# Editing a minibinder against TsaE

The target was tRNA threonylcarbamoyladenosine biosynthesis protein TsaE from Candidatus Caldatribacterium.

Target sequence: MREVAFWRTESPEETKRLGKEFVLGFCRPPVLVLLSGELGAGKTVFVKGMAQALGIPESEVRSPTFSLVHEYSGKPYPLYHMDFYRLSRWEEVVDLGFPEYLEGGGIVVVEWGEKFLSFFPPPFFWVQIGIVDECVRHIRVTHSGGGDDSRP

Starting binder, 71 residues: MEKEERKKEVERLKRFVRFWAKMAARWISYLASPENPPESPEELAELYEMFGAFLEAFFETVLELLAKILQ

Predicted starting complex, target first:
């Protein structure tokens, strides 16, 4: 695991902008992105930014905590948005069709994905959003693969 | 265990094995790639620990599912 970026944001709009820049600068689909942080840290806000990079209206992006999976038709690649918060067992991940999404050629972003970290082979990104203050976040991006695959 | 329940548990085992095989293929592809060398002995050790955890998760899950089927 190697840190490839560290960002400090002072508003949800900055967090969203960095989600867009993350896709444009780091994602080379097919790619798996694990997204962690406390409730209210800004995980779904970051995904709204990722969606903007793919031409998906942010108003269509909603937290999949209850529905577990949302699929979006992005350009040039699809965005598969998942949330493992309510999952406790590997078979629930399989029942979602998770391996098939990895084969879909797009970006798979999983909120609370670190809960099943031992099942994910490299390469993947791990985006960790930490609450520093009411409006301040730290965003740490690590990559599990080789350094050259983690950057343009 | 009833016949219907046993059939469901066998299908869960099959799905798990297929899932694991797909993930294992990704691990093998990554480890065999000359374009992703670890940058340090510490990073190499981390990769071995991750692969070990992956293997352990597989065998623990298989044993759990087999125990249910053999009940």
């Amino acid at each position: 695991m190697r840190e490839v970026a560290f960002w400090r944001t002072e508003s949800p709009e900055e967090t969203k902008r960095l989600g867009k820049e993350f896709v444009l600068g780091f994602c080379r689909p097919p790619v798996l992105v694990l997204l962690s942080g406390e409730l209210g840290a800004g995980k779904t806000v970051f995904v709204k930014g990722m969606a903007q990079a793919l031409g998906i209206p942010e108003s269509e992006v909603r937290s999949p905590t209850f529905s577990l999976v949302h699929e979006y038709s992005g350009k040039p690649y699809p965005l598969y948005h998942m949330d493992f918060y309510r999952l406790s067992r590997w078979e629930e991940v399989v029942d979602l069709g998770f391996p098939e999404y990895l084969e879909g050629g797009g970006i798979v972003v999983v909120e609370w994905g670190e809960k099943f970290l031992s099942f994910f082979p490299p390469p993947f990104f791990w985006v960790q959003i930490g609450i520093v203050d009411e409006c301040v976040r730290h965003i740490r991006v690590t990559h599990s693969g080789g350094g050259d695959d983690s950057r343009p | 265990m009833e016949k219907e329940e046993r059939k469901k548990e066998v299908e869960r085992l099959k799905r798990f094995v297929r899932f694991w095989a797909k993930m294992a293929a990704r691990w093998i592809s990554y480890l065999a790639s000359p374009e992703n060398p670890p940058e340090s002995p510490e990073e190499l050790a981390e990769l071995y620990e991750m692969f070990g955890a992956f293997l352990e998760a597989f065998f623990e899950t298989v044993l759990e599912l087999l125990a249910k089927i053999l009940q």

All structures and effects of edits were inferred from computational predictions, not measured.

## Trial 1: F54V and A57Q

For F54V and A57Q, the predicted consequence was far worse binding than with the starting design. Both binder positions, on helix 2, had rested against target F119, and the variant could not be placed reliably. Shrinking the phenyl ring and putting a larger, polar side chain nearby may have spoiled that hydrophobic contact. The starting design remained the running best.

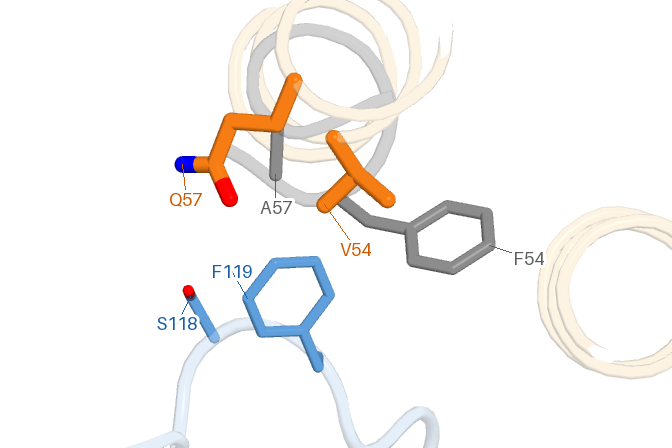
Binder edits F54V and A57Q by target S118 and F119, with old side chains gray, new ones orange and target residues blue. In every panel, a dashed line is a polar contact in that particular model; the text goes by what most predictions agree on, which may be fewer bonds.

## Trial 2: R15I and E39D

R15I and E39D were worth a look, because they impaired predicted binding. Binder R15 on helix 1 had formed a salt bridge with target D95, and binder loop residue E39 another with target R2. No dependable pose emerged. Isoleucine lacks the charge and aspartate has less reach, so either could have cost an ion pair. Neither was kept.

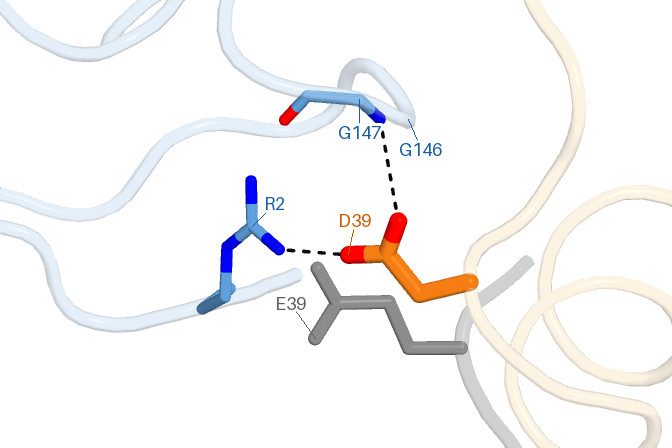
Binder edit E39D with target R2, G146 and G147.

## Trial 3: Y30F and E64R

When Y30F and E64R were introduced, the complex was predicted to be tighter. On helix 1, binder F30 lay against target P122 and G145, as tyrosine had. On helix 2, binder R64 traded a salt bridge with target R89 for one with target E91, while touching R89 despite their like charges. Binder R12 also gained a bridge to target D95, although binder K22 lost its bridge to target E100. The new charge pairing may have helped, but neither edit was isolated. Both were carried forward.

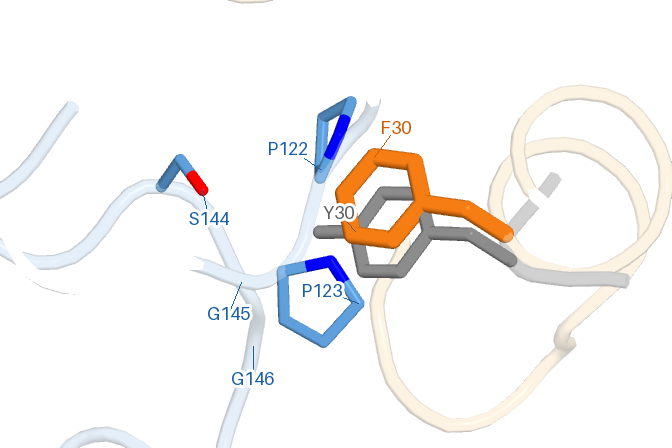
Binder edit Y30F near target P122 and G145.

## Trial 4: P37L, M50R and F58Q

Evaluation of P37L, M50R and F58Q placed predicted binding far below the running best. Binder loop residue P37 had only grazed target R2. On helix 2, binder M50 had touched target P122, while binder F58 had no consistent partner. The variant's placement was too uncertain for contacts to explain the drop, and the edits were discarded.

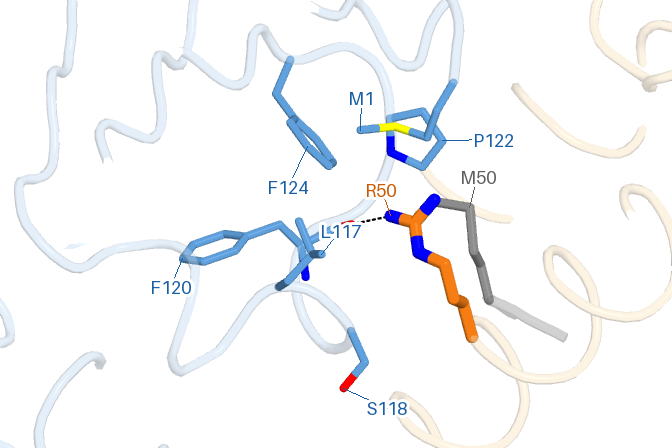
Binder edit M50R with target M1, P122 and F124.

## Trial 5: R26L, F30Y and L65F

With R26L, F30Y and L65F included, the binder was expected to underperform the running best. On helix 1, binder L26 still met target P121, and binder Y30 still met target P122 and G145. Target E91, however, lost its packing against binder positions 65 and 12. The bulkier ring may have fitted poorly near the end of helix 2, though its effect was not isolated. The edits were dropped.

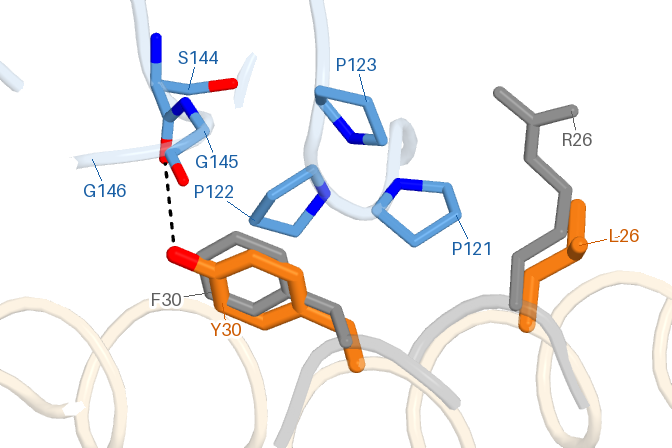
Binder edits F30Y and R26L near target P121, P122 and G145.

## Trial 6: W20A, R26K and A57N

For W20A, R26K and A57N, the computed result was improved binding. Binder position 20 had no lasting target contact before or after, and binder K26 kept arginine's contact with target P121. Binder position 57 moved from target F119 to W90. Packing also spread, with binder F16 reaching target E91 and V94, and binder F54 reaching target S118. The helices may have settled more snugly. All three edits entered the running best.

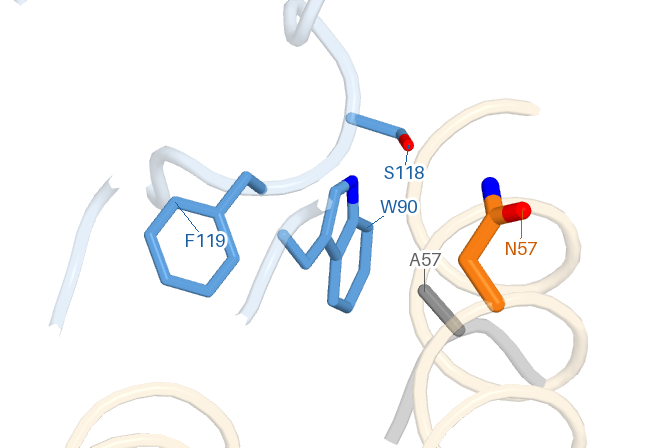
Binder edit A57N with target W90, S118 and F119.

## Trial 7: R15Q and T61V

R15Q and T61V merited attention because they greatly impaired modelled binding. Neutral binder Q15 only brushed target V94 and D95, giving up the salt bridge. On helix 2, binder V61 still touched target E91 and added F119, which binder F19 left. Both trials that removed the R15 charge fared worse, suggesting it mattered in those designs, though neither tested it alone. The running best stood.

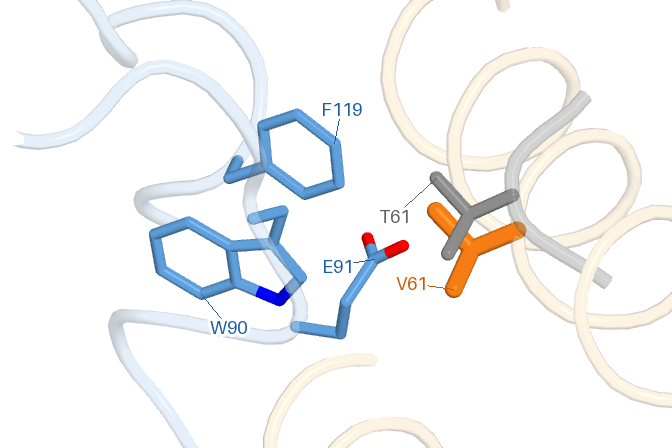
Binder edit T61V near target W90, E91 and F119.

## Trial 8: F16Y, W27F and N36R

When F16Y, W27F and N36R were introduced, the predicted complex was far weaker. The pose shifted. On helix 1, binder Y16 kept target W90 and V94 but lost E91, and binder F27 kept target P122 but lost P121. In the binder loop, R36 lacked asparagine's hydrogen bond to the target G147 backbone. That loss, or a hydroxyl entering a hydrophobic patch, could have contributed. The set was discarded.

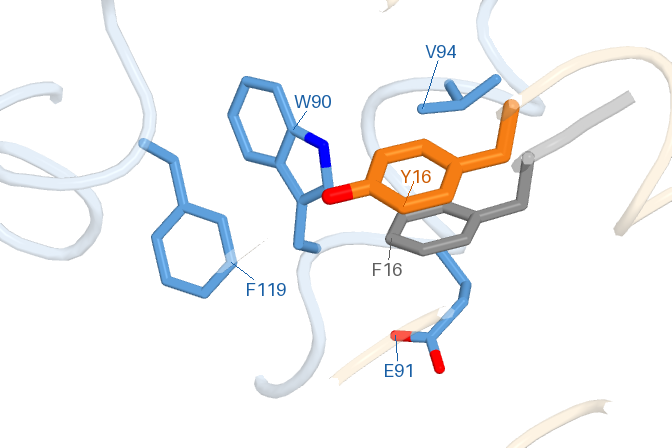
Binder edit F16Y with target W90, E91 and V94.

## Trial 9: W27F, M50R and F58Q

Assessment of W27F, M50R and F58Q put predicted binding above the running best. Where binder F58 had only skimmed target W90, the Q58 amide hydrogen-bonded to it and to the target F119 backbone, a plausible source of the gain. Binder F27 retained target P121 and P122, and binder F54 gained target F120 and P121. Binder R50 exchanged packing against target F124 for glancing contacts.

All three edits were carried forward. Each had appeared in a losing set, so those losses probably reflected companion edits, such as P37L, or the surrounding sequence.

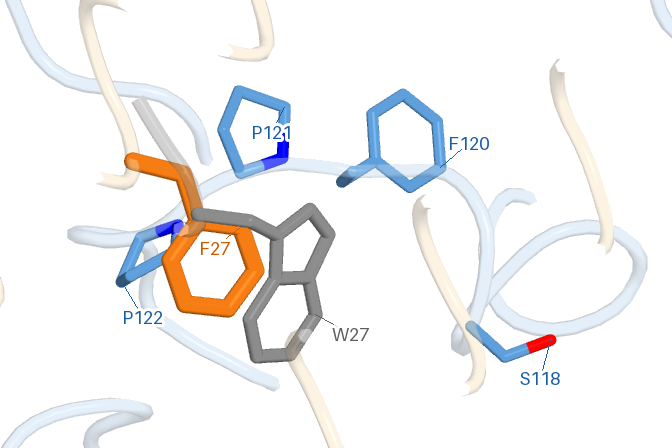
Binder edit W27F near target F120, P121 and P122.

## Trial 10: M23Q, F27W and N57A

With M23Q, F27W and N57A in place, the binder was predicted to track the running best closely. On helix 1, binder Q23 kept target P121 but lost W90, while binder W27 covered the same target prolines as F27. Binder A57 still touched target F119 but could not hydrogen-bond to target S118, and binder Q58 lost its bond to target W90. Those bonds seemed dispensable, unless the larger ring compensated. The edits were not adopted.

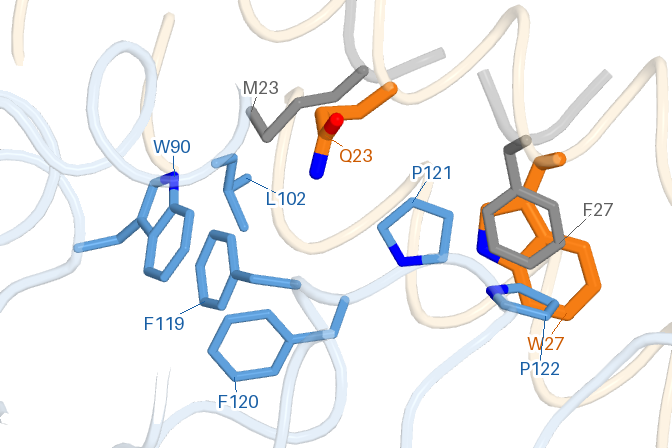
Binder edits F27W and M23Q with target W90, P121 and P122.

## Trial 11: M23R, N57P and Q58L

For M23R, N57P and Q58L, the modelled consequence was much poorer binding. No trustworthy pose remained. Binder M23 had lain against target W90 and P121, an awkward setting for a charge. Binder N57 and Q58 had hydrogen-bonded around target S118, F119 and W90, which their replacements' side chains could not do. Proline may also have distorted helix 2. None was retained.

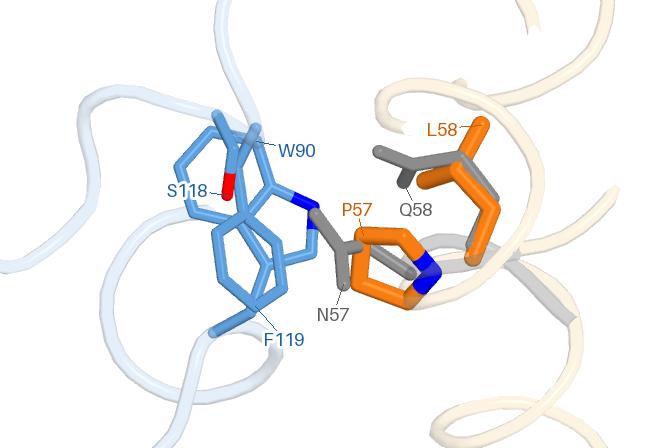
Binder edits N57P and Q58L, laid onto the earlier design's pose, by target W90, S118 and F119.

## Trial 12: R12H, N36F and E39W

R12H, N36F and E39W were of interest because they sharply reduced predicted binding. Binder R12 on helix 1 had paired with target D95. In the binder loop, N36 had touched target G147 and E39 had paired with target R2. The variant had no reliable placement, perhaps because it gave up complementary charges at both sites and added bulky rings to the loop. It was set aside.

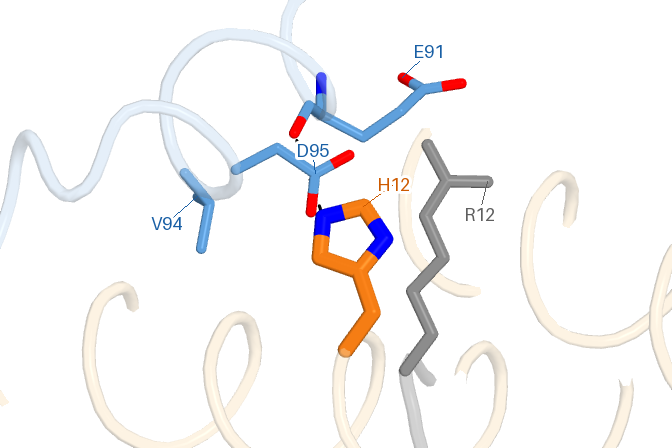
Binder edit R12H near target E91, V94 and D95.

## Trial 13: P38D, E43D and R50A

Once P38D, E43D and R50A were made, the complex was computed to be far weaker. Its geometry was uncertain. Binder E43 on helix 2 had formed a salt bridge with target R2, whereas binder P38 and R50 had little target contact. Losing the proline may have loosened the loop, but the contacts did not settle the cause. The running best was unchanged.

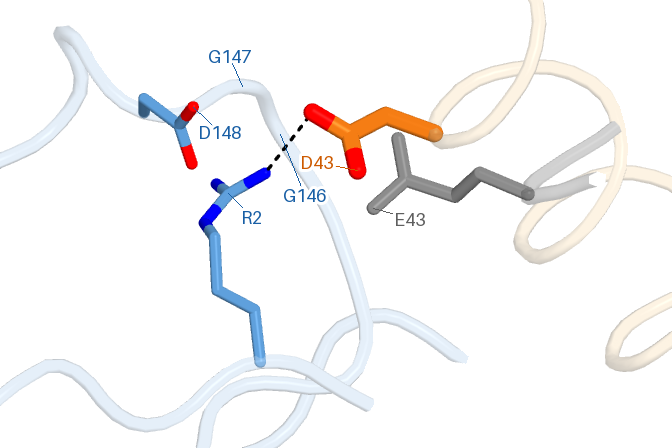
Binder edit E43D with target R2, G147 and D148.

## Trial 14: F16M, F30V and L65K

Evaluation of F16M, F30V and L65K left expected binding far below the running best. Binder M16 held target V94 but lost W90, and binder V30 touched target G146 instead of P122 and G145. Binder K65 still met target E91. Binder M23 also lost target W90, and binder F27 lost target P121, suggesting that the broad phenyl rings had supported neighbouring contacts. The edits were dropped.

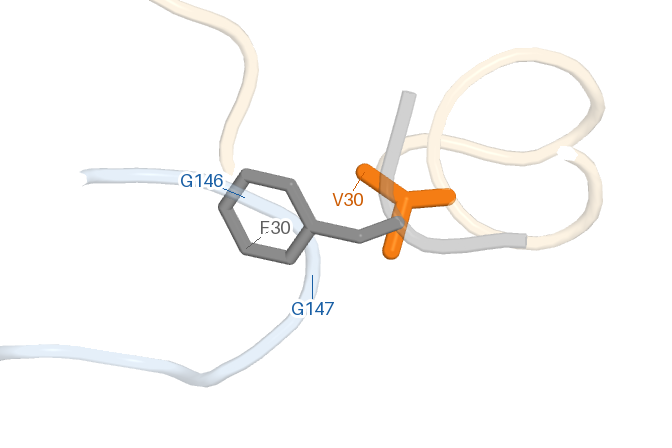
Binder edit F30V by target G146 and G147, with the old binder laid onto the new pose.

## Trial 15: F19S and E43D

Carrying F19S and E43D, the binder was predicted to fall short of the running best. On helix 1, small, polar binder S19 kept target P99 but lost V94. Binder D43 preserved the salt bridge with target R2, making the missing ring the likelier cause. Binder K22 also lost its bridge to target E103, and binder Q58 its bond to the target F119 backbone. Neither edit was kept.

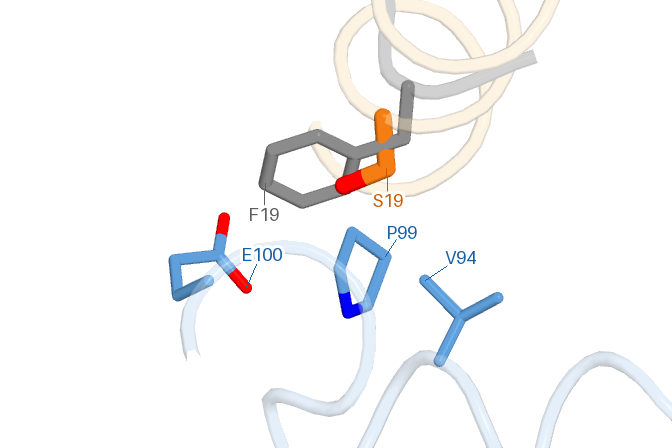
Binder edit F19S near target V94, P99 and E100.

## Trial 16: M23Q, A53E and N57P

For M23Q, A53E and N57P, the prediction was a large loss of binding. No convincing pose was found. Binder A53 had lightly touched target S118, to which binder N57 had hydrogen-bonded. Trial 10 had tolerated M23Q and the loss of those bonds, so helix disruption by proline or the new charge at binder position 53 seemed more likely. The edits were discarded.

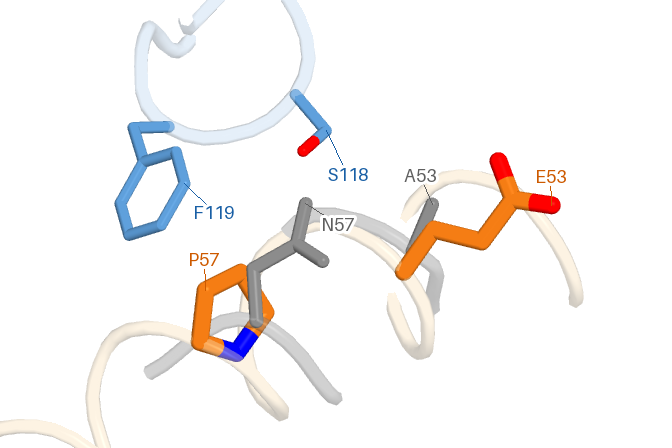
Binder edits N57P and A53E with target S118 and F119.

## Trial 17: F16V, F54L and R64I

F16V, F54L and R64I deserved a look, because they severely impaired computed binding. The variant could not be positioned with confidence. Binder F16 had covered target W90 and V94, binder F54 had covered target F119, F120 and P121, and binder R64 had paired with target E91. Aliphatic side chains probably could not stand in for the rings and the charge together. None was adopted.

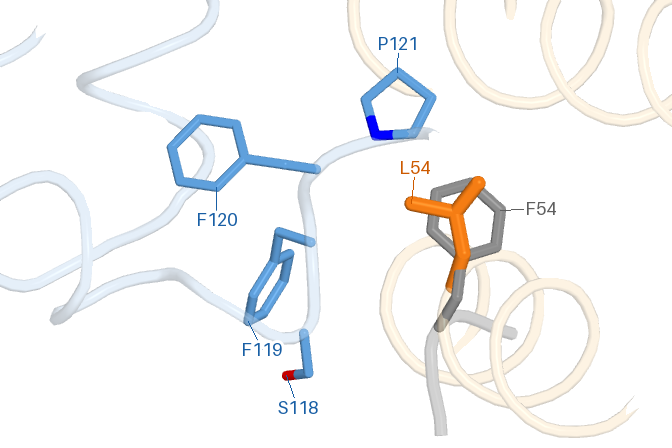
Binder edit F54L near target F119, F120 and P121.

## The final design

The overall best came from trial 9 and was predicted to bind far better than the start. It carried W20A, R26K, W27F, Y30F, M50R, A57N, F58Q and E64R.

Final sequence: MEKEERKKEVERLKRFVRFAAKMAAKFISFLASPENPPESPEELAELYERFGAFLENQFETVLRLLAKILQ

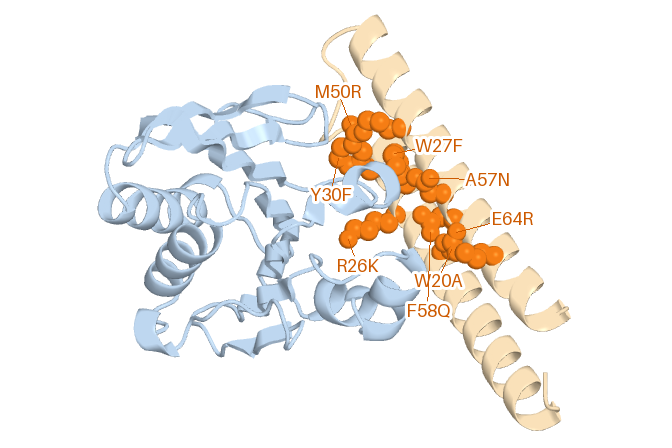
The whole final complex, with the target pale blue, the binder pale orange and side chains that differ from the start as orange spheres.

## What the target wants from a binder

Because edits always came in groups, preferences at single positions remained inferences. The predictions favored an aromatic core: binder F16 against target W90 and V94, binder F19 against target V94 and P99, and binder F54 against target F119 through P121. They also favored phenylalanine or tryptophan at binder position 27, over target P121 and P122, and a ring at binder position 30, by target P122 and G145.

Around that core, they favored complementary charges, with binder R12, K22 and R64 facing target D95, E103 and E91, respectively, and acids at binder positions 39 and 43 facing target R2. Binder N57 and Q58 supplied hydrogen bonds around target S118, F119 and W90, although some appeared dispensable.

The predictions disfavored sets that replaced core rings with nonaromatic or more polar side chains, removed the charge at binder positions 12, 15, 39 or 64, replaced binder loop prolines P37 or P38, or put proline into helix 2.